# Shaping a nanobody against a DUF1905 protein

The target was a DUF1905 domain-containing protein from Desulfobacteria, and the sequence used may represent a single domain of it. The site lay mostly on its β-strands, with neighboring loops and a short stretch of helix. All structures and outcomes described here are model predictions, not experimental measurements.

Target sequence: MKLLEWEVSEDSYQEQINIPKEIRALAGEEGISTEVKQSAAVEILNLTTGESYTGRLAITGTHQLYLPVEIQKMLEGAGRIRIRLI

Starting nanobody: EVQLVESGGGLVQPGGSLRLSCAASGFTFSDYIMSWVRQAPGKGLEWIGTIFTDGDPGYNPSLKSLVTISRDNSKNTLYLQMNSLRAEDTATYYCAAIDSSHFFISRGNYDYWGQGTTVTVSS

A model of the two together, with the target as the first chain:
């Protein structure tokens, strides 16, 4: 099974992160939904600190993961993070 | 009784390679997310990488070209392969474990830590 993951590089992480088009296509091939008003099981890894989150996040907007405040806080100072759909 | 025991540390010349092992007992190893963390003398903890229960590793980008993390669930053992070692890689290397059921994994919420194994890179 191919891993559905990507990296994001931001100065700060806000309420939403886009799910890239190629990841959405691969997710569809694997039967994993990335449609709005649904949720996705994710792993988010702060590539500076090794802190991580595993759980379900809502899909909002135009295929964006909604980041609760606790996750935004975990990602402060990260620079780079890795996100994986599971 | 849970134990994490690192081994394989020692003196190595610059440019050398070393493989560290972390032997785990007292818990269901395959249910645990495992990490390697190091601490150079007089410095803070530096996260090296984490390997998830499915064997997928994530690495600190500053170290990614030098290290490889793997796990063998049949032997309850975590590995850290280090290549092209430099003097700045001198540190105590720790393994740490957390149950995969946790939503958040941070430095303060690992369930178990090993005692560390010391690597010295010197000519």
């Amino acid at each position: 099974m191919k891993l559905l993951e990507w990296e994001v590089s931001e100065d700060s992480y806000q309420e939403q992160i886009n799910i890239p088009k190629e990841i959405r296509a691969l997710a569809g091939e694997e039967g994993i939904s990335t449609e709005v008003k649904q949720s996705a099981a994710v792993e988010i890894l702060n590539l500076t600190t090794g802190e991580s989150y595993t759980g379900r996040l809502a899909i909002t907007g135009t295929h964006q993961l909604y980041l609760p405040v606790e996750i935004q806080k975990m990602l402060e100072g990260a620079g780079r993070i890795r996100i994986r759909l599971i | 009784e849970v134990q994490l025991v690192e081994s394989g540390g020692g003196l190595v010349q610059p440019g050398g390679s070393l493989r560290l092992s972390c032997a785990a007992s007292g818990f269901t190893f395959s249910d645990y997310i495992m990490s390697w963390v190091r601490q150079a003398p007089g410095k803070g903890l530096e996260w090296i990488g984490t390997i998830f229960t499915d064997g997928d590793p994530g690495y600190n980008p500053s170290l990614k070209s030098l290290v490889t993390i793997s796990r063998d669930n049949s032997k309850n053992t975590l590995y850290l392969q280090m290549n092209s070692l430099r003097a700045e890689d001198t540190a105590t290397y720790y393994c740490a474990a957390i149950d995969s059921s946790h939503f958040f994994i941070s430095r303060g919420n690992y369930d178990y830590w090993g005692q560390g194994t010391t690597v010295t890179v010197s000519s």

Residues are numbered sequentially along each chain, not by an antibody scheme. At the start, the binder's CDR2 faced a charged patch made of target E5, E43, R82 and R84. Its CDR3 ran along the target strand from E51 to T54 and reached the helix, while framework residues W47 and P61 rested against target L47 and its surroundings. Each variant was built on the running best and compared with it.

## The CDR3 strand

With I105→V in the binder, the modelled complex seemed more loosely bound. I105 had formed a backbone-to-backbone hydrogen bond with target S52. Valine can make the same bond, but the variant could not be placed reliably on the target, so the contacts offered no explanation. The starting design stayed.

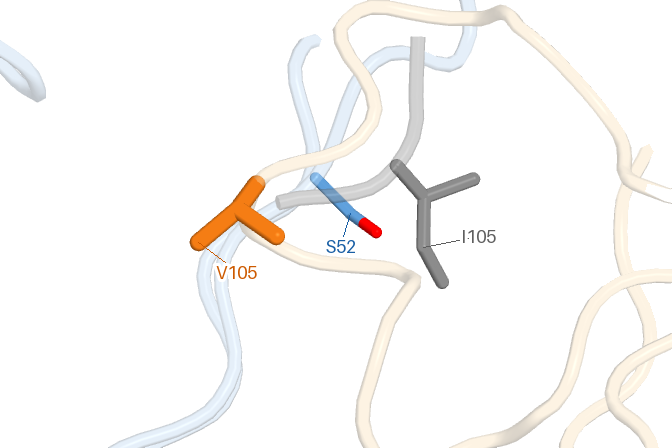
I105→V beside target S52, with the variant laid onto the earlier pose, the old side chain in gray, the new one in orange and the target residue in blue. Each close-up shows one of several predicted models, with close polar atoms joined by dashes; the text counts only contacts that most of the models share.

It seemed that S106→R, when placed in the running best, was unfavorable to predicted binding. The serine had rested against target E51. An arginine might be expected to suit an acidic neighbor, but no trustworthy pose emerged to show such a pairing, and serine was retained.

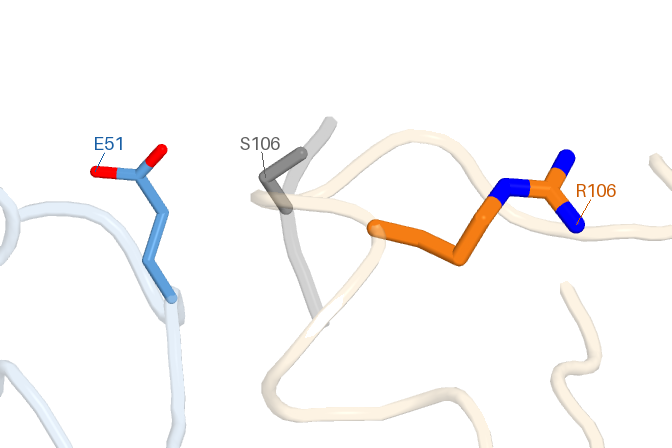
S106→R laid onto the earlier pose, beside target E51.

## The charged patch and the helix

D56→Y with R107→Y on the target: a large predicted improvement. In CDR2, D56 had formed salt bridges with target R82 and R84, but it also sat close to the negative charge of target E5. Tyrosine lay against both arginines, reached target L3, and both touched and hydrogen-bonded to E5. Trading repulsion for a hydrogen bond and a broad ring plausibly outweighed the lost salt bridges.

In CDR3, R107 had only grazed target T49 and E51, and Y107 grazed T49. The contacts pointed toward position 56, though this variant could not divide the credit. Both changes were carried forward.

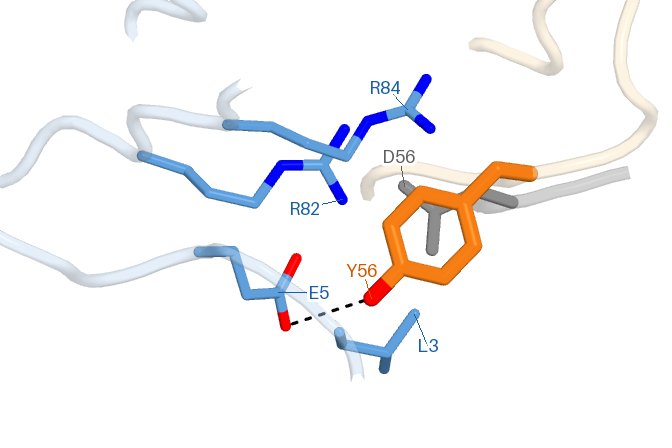
D56→Y among target L3, E5, R82 and R84.

F104→P was predicted to weaken binding severely. This CDR3 phenylalanine had bridged strand and helix, nestling against target Y53, E70, I71 and M74. The variant had no dependable pose and was dropped. Proline probably could not fill that largely hydrophobic space, and its rigid backbone may also have disturbed the strand pairing on either side.

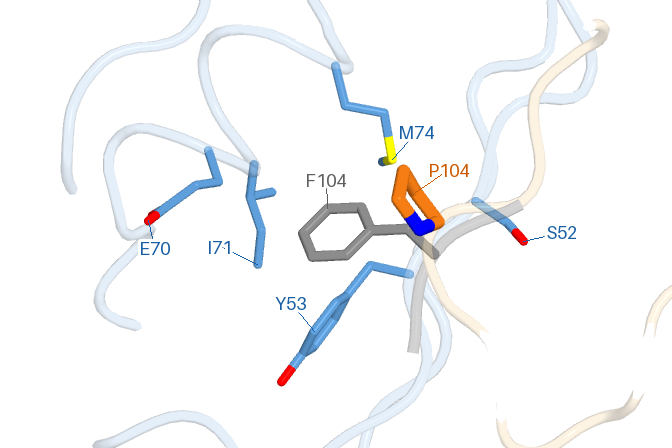
F104→P laid onto the earlier pose, with target S52, Y53, E70, I71 and M74.

With Y56→S and Y107→L, the computed complex seemed more loosely bound. Serine only brushed target R82 and R84, giving up the tyrosine's contacts with target L3 and E5. Leucine at 107 stayed at the margin of target T49, much as tyrosine had. Lost packing at 56 was the likelier cause, although the changes were not separated. Both tyrosines stayed.

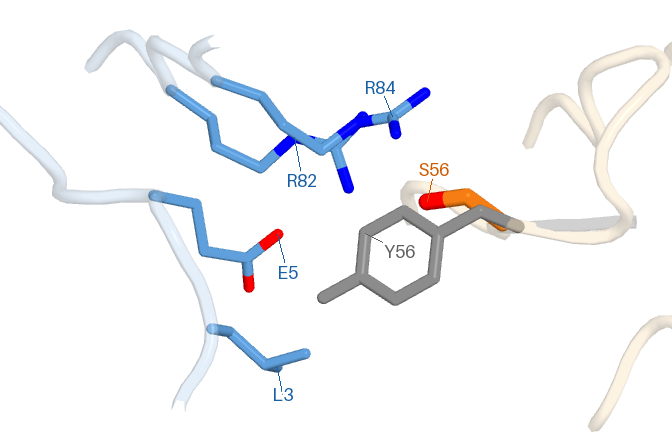
Y56→S with target L3, E5, R82 and R84.

Placed alone in the running best, Y56→E seemed unfavorable to predicted binding. Glutamate still touched target L3 and R84 and formed a salt bridge with R82, while binder F52 gained contact with target L45. But it also put a negative charge back beside target E5, suggesting that this mixed patch suited a neutral aromatic better than an acid. Y56 was kept.

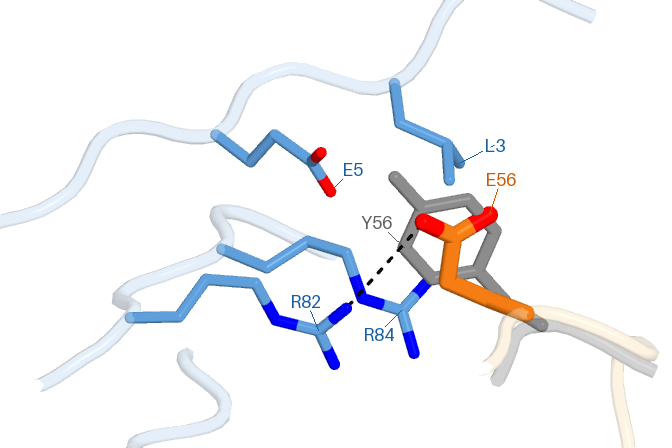
Y56→E with target L3, E5, R82 and R84.

## Along the paired backbones

I105→Y on the target: a large predicted impairment. Isoleucine's contact had been its main-chain hydrogen bond to target S52, and the tyrosine variant found no convincing position. A bulky ring may have been hard to accommodate where the backbones met, though no reliable structure confirmed this. The change was discarded.

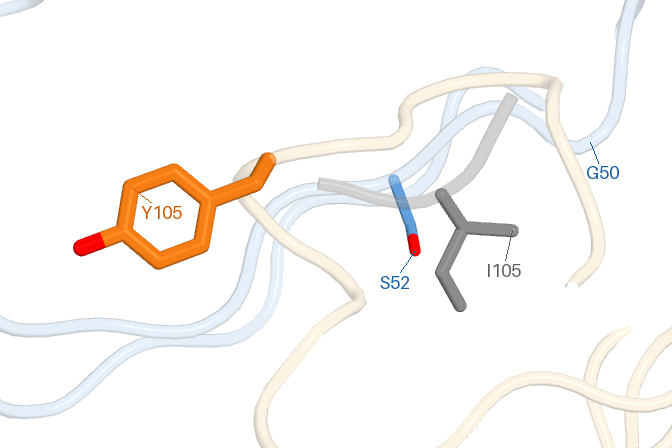
I105→Y laid onto the earlier pose, near target G50 and S52.

F103→Q improved predicted binding and joined the running best. Like phenylalanine, glutamine leaned on target Y53 and made a backbone hydrogen bond with target T54. Nearby, binder I105 gained packing against target S52. An aromatic ring was apparently unnecessary here, and a slimmer, more flexible side chain may have let CDR3 settle against the strand.

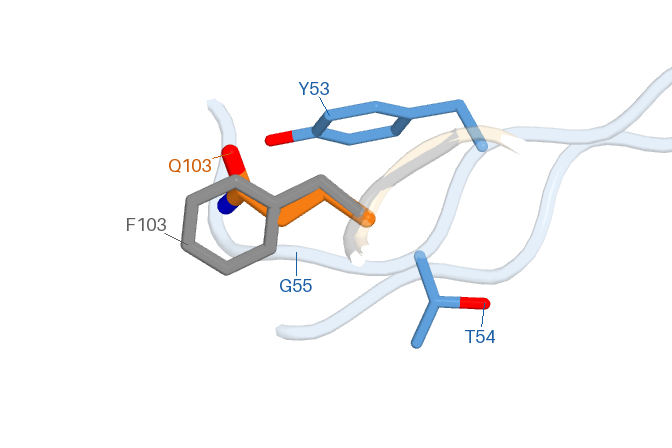
F103→Q beside target Y53, T54 and G55.

## Across CDR2 and CDR3

With D54→W in CDR2, the modelled complex seemed less tightly bound. Aspartate had formed a salt bridge with target R84, whereas tryptophan simply lay against that arginine. Unlike the original D56, binder D54 had no close like charge to escape, so the ring probably cost a useful charge pair for little return. Aspartate stayed.

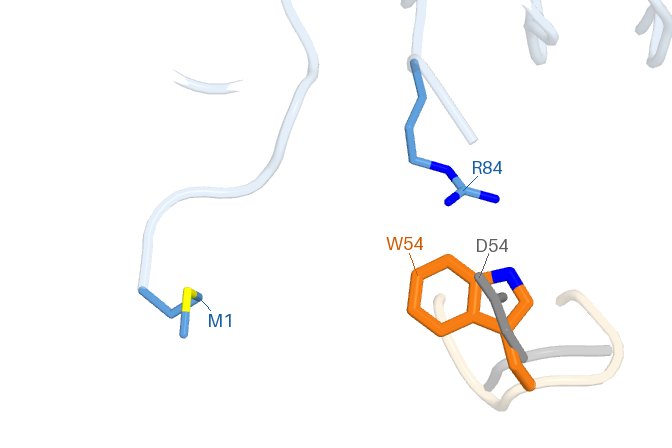
D54→W near target M1 and R84.

It seemed that F52→W, also in CDR2, was of little consequence for predicted binding. Phenylalanine had covered target E43 and L45, and tryptophan kept both contacts while adding a hydrogen bond to E43. That bond may only have repaid the cost of taking polar groups out of water. The running best kept F52.

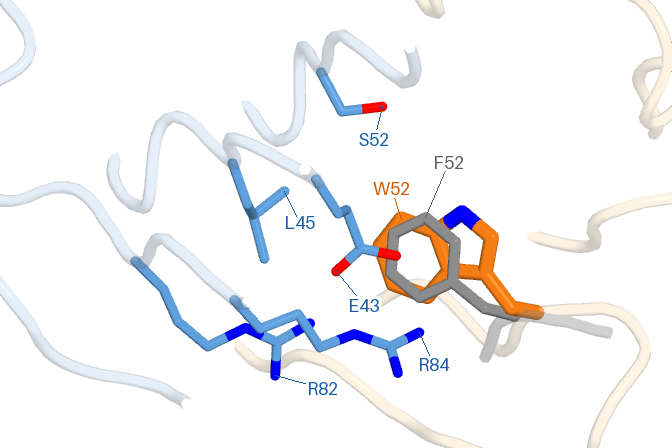
F52→W among target E43, L45, S52, R82 and R84.

F104→M with I105→N on the target: a large computed impairment. F104 had sat between target Y53 and the helix, while I105 had both touched and hydrogen-bonded to target S52. The variant's placement was too uncertain to read. Losing the ring, losing a strand-favoring β-branched residue, or both could have unsettled CDR3, and neither change was kept.

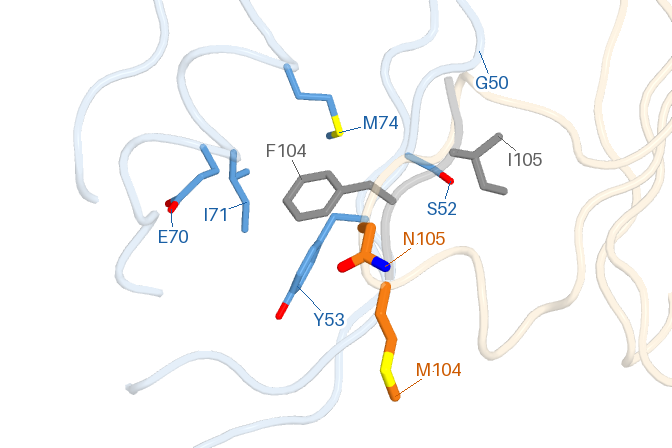
F104→M and I105→N laid onto the earlier pose, with target G50, S52, Y53, E70, I71 and M74.

Together, D54→W and S106→Q weakened predicted binding. Tryptophan again replaced the salt bridge to target R84 with simple packing, and glutamine touched target E51 as serine had. Binder Y107 gained a hydrogen bond to the backbone of target T49, but binder Y56 lost its packing on R84. Since D54→W had already fared worse alone, glutamine's effect remained unclear. The pair was set aside.

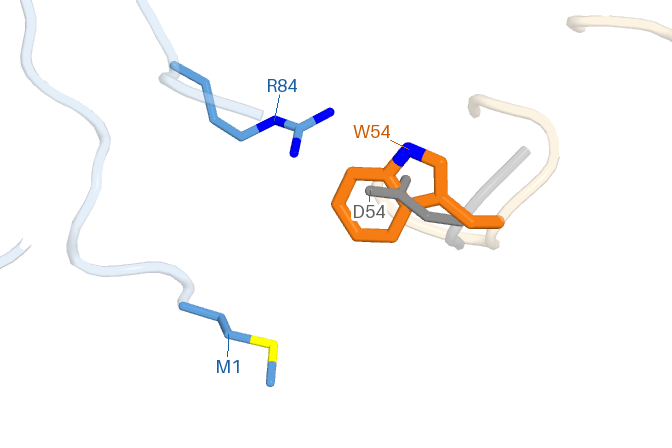
The D54→W change of this pair, near target M1 and R84.

With F52→L and Y107→G, the predicted complex seemed far more loosely bound. Binder F52 had covered target E43 and L45, while Y107 had only skimmed target T49. No reliable arrangement emerged for the variant. Leucine may have covered the sheet less well, or glycine may have made CDR3 too flexible. Both aromatics stayed.

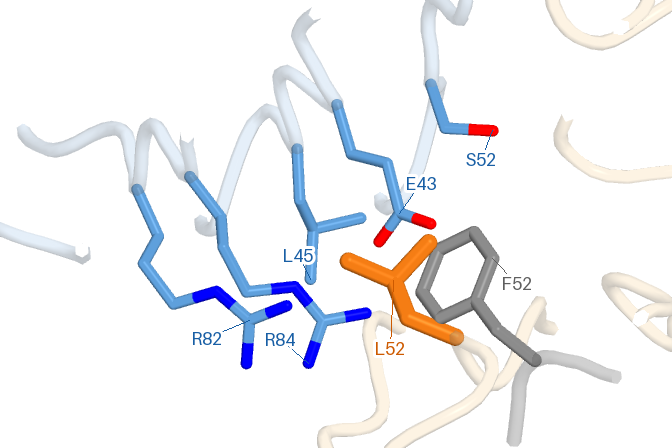
F52→L with target E43, L45, S52, R82 and R84.

In the running best, Y59→V seemed inconsequential for computed binding. This CDR2 position made only glancing contact with target L47 with either side chain, so there was probably little to lose by removing the ring. The change was not carried forward.

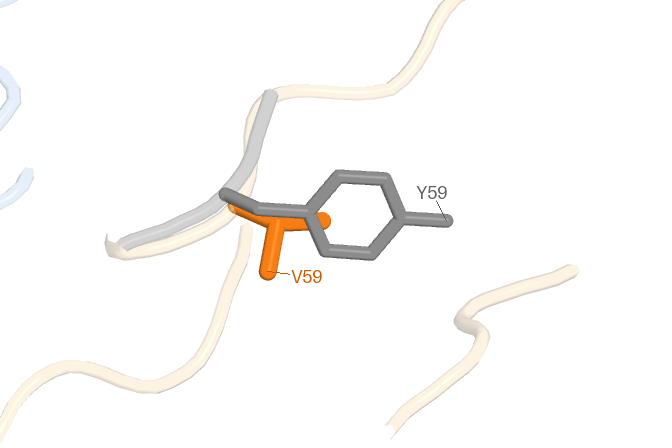
Y59→V, with no target residue close enough to be drawn.

I105→V, now in a binder carrying Y56, Q103 and Y107: a predicted improvement. Valine kept the backbone hydrogen bond with target S52 but gave up isoleucine's packing there, and binder F52 came into contact with that serine instead. The smaller side chain may have made room for the ring.

Valine entered the running best. The same change had fared worse in the starting design, so its value appeared to depend on the changes made in between.

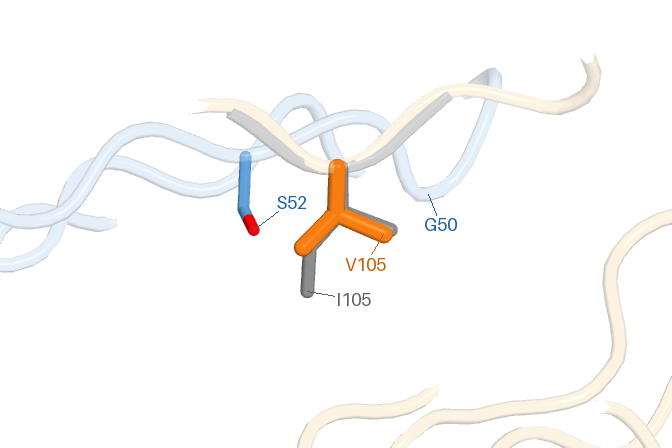
I105→V beside target G50 and S52.

## The CDR2 backbone

G58→D was predicted to weaken binding. Glycine had scarcely reached target L45 and R82. Aspartate pressed against L45 and formed a salt bridge with R82, but also came close to the target's acidic E5 and E43. Binder Y56 lost its packing and hydrogen bond with E5, and binder F52 lost contact with target S52. Repulsion and crowding probably outweighed the new bridge, and glycine stayed.

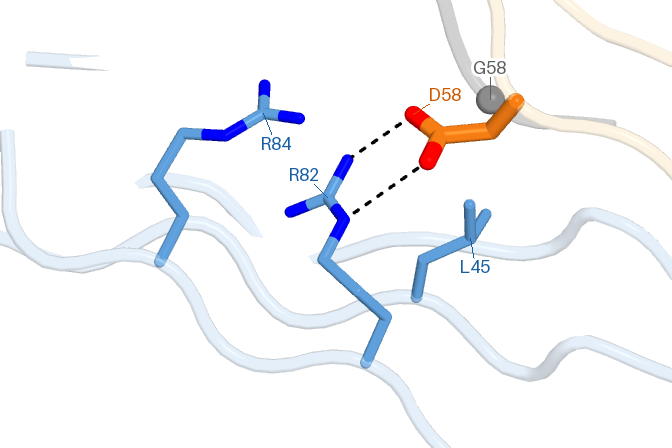
G58→D near target L45, R82 and R84.

With P57→D, the modelled complex seemed more loosely bound. The backbone hydrogen bond to target R82 survived, but binder F52 again slipped away from target S52. The direct contact did not explain the outcome, though proline's rigidity may have helped hold CDR2 in shape. P57 was retained.

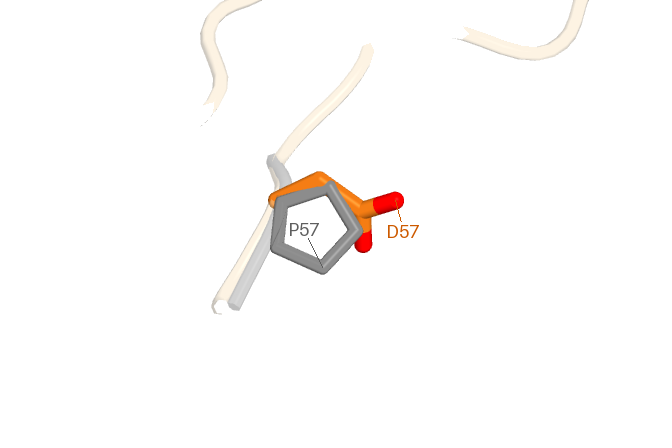
P57→D, with no target residue near enough to be shown.

## Between strand and helix

It seemed that S106→R, placed in this later running best, made little difference to predicted binding. Arginine kept serine's contact with target E51 and added a salt bridge to target E70 on the helix. The cost of ordering a long side chain may have cancelled that gain. Unfavorable in the starting design and merely tolerated here, arginine was not adopted.

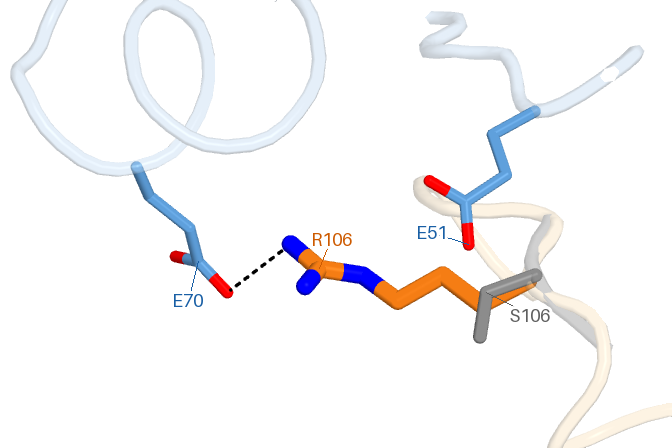
S106→R with target E51 and E70.

## The whole interface

The best design overall carried D56→Y, F103→Q, I105→V and R107→Y. It was predicted to bind far better than the start, and its interface was modelled with confidence. In that structure, binder Y107 also hydrogen-bonded to the backbone of target T49.

Final nanobody: EVQLVESGGGLVQPGGSLRLSCAASGFTFSDYIMSWVRQAPGKGLEWIGTIFTDGYPGYNPSLKSLVTISRDNSKNTLYLQMNSLRAEDTATYYCAAIDSSHQFVSYGNYDYWGQGTTVTVSS

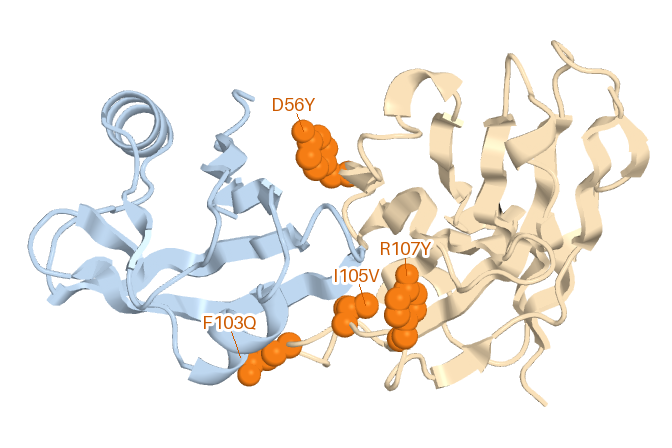
The final complex, with the target in pale blue, the binder in pale orange and the side chains that differ from the start as orange spheres.

At the charged patch, the predictions favored a neutral, hydrogen-bonding aromatic at binder position 56, spanning target L3, E5, R82 and R84, and an acid at 54 to pair with R84. Either phenylalanine or tryptophan served at binder position 52, over target E43 and L45, while proline at 57 and glycine at 58 each did better than aspartate. Framework W47 and P61 sat around target L47, but were never varied.

In CDR3, they favored backbone pairing from binder positions 103 and 105 to target T54 and S52, with phenylalanine at 104 lodged between target Y53 and the helix. Glutamine suited 103, and a compact β-branched residue suited 105, with valine preferred only in the later background. Serine was enough at 106, and tyrosine at 107 was never tested alone.

The predictions argued against acids near target E5, proline at binder position 104, a bulky ring at 105, and trading the salt bridge at 54 for packing. They also gave no reason to chase an extra salt bridge or hydrogen bond for its own sake, since its worth depended on the neighboring charges and on the contacts it displaced.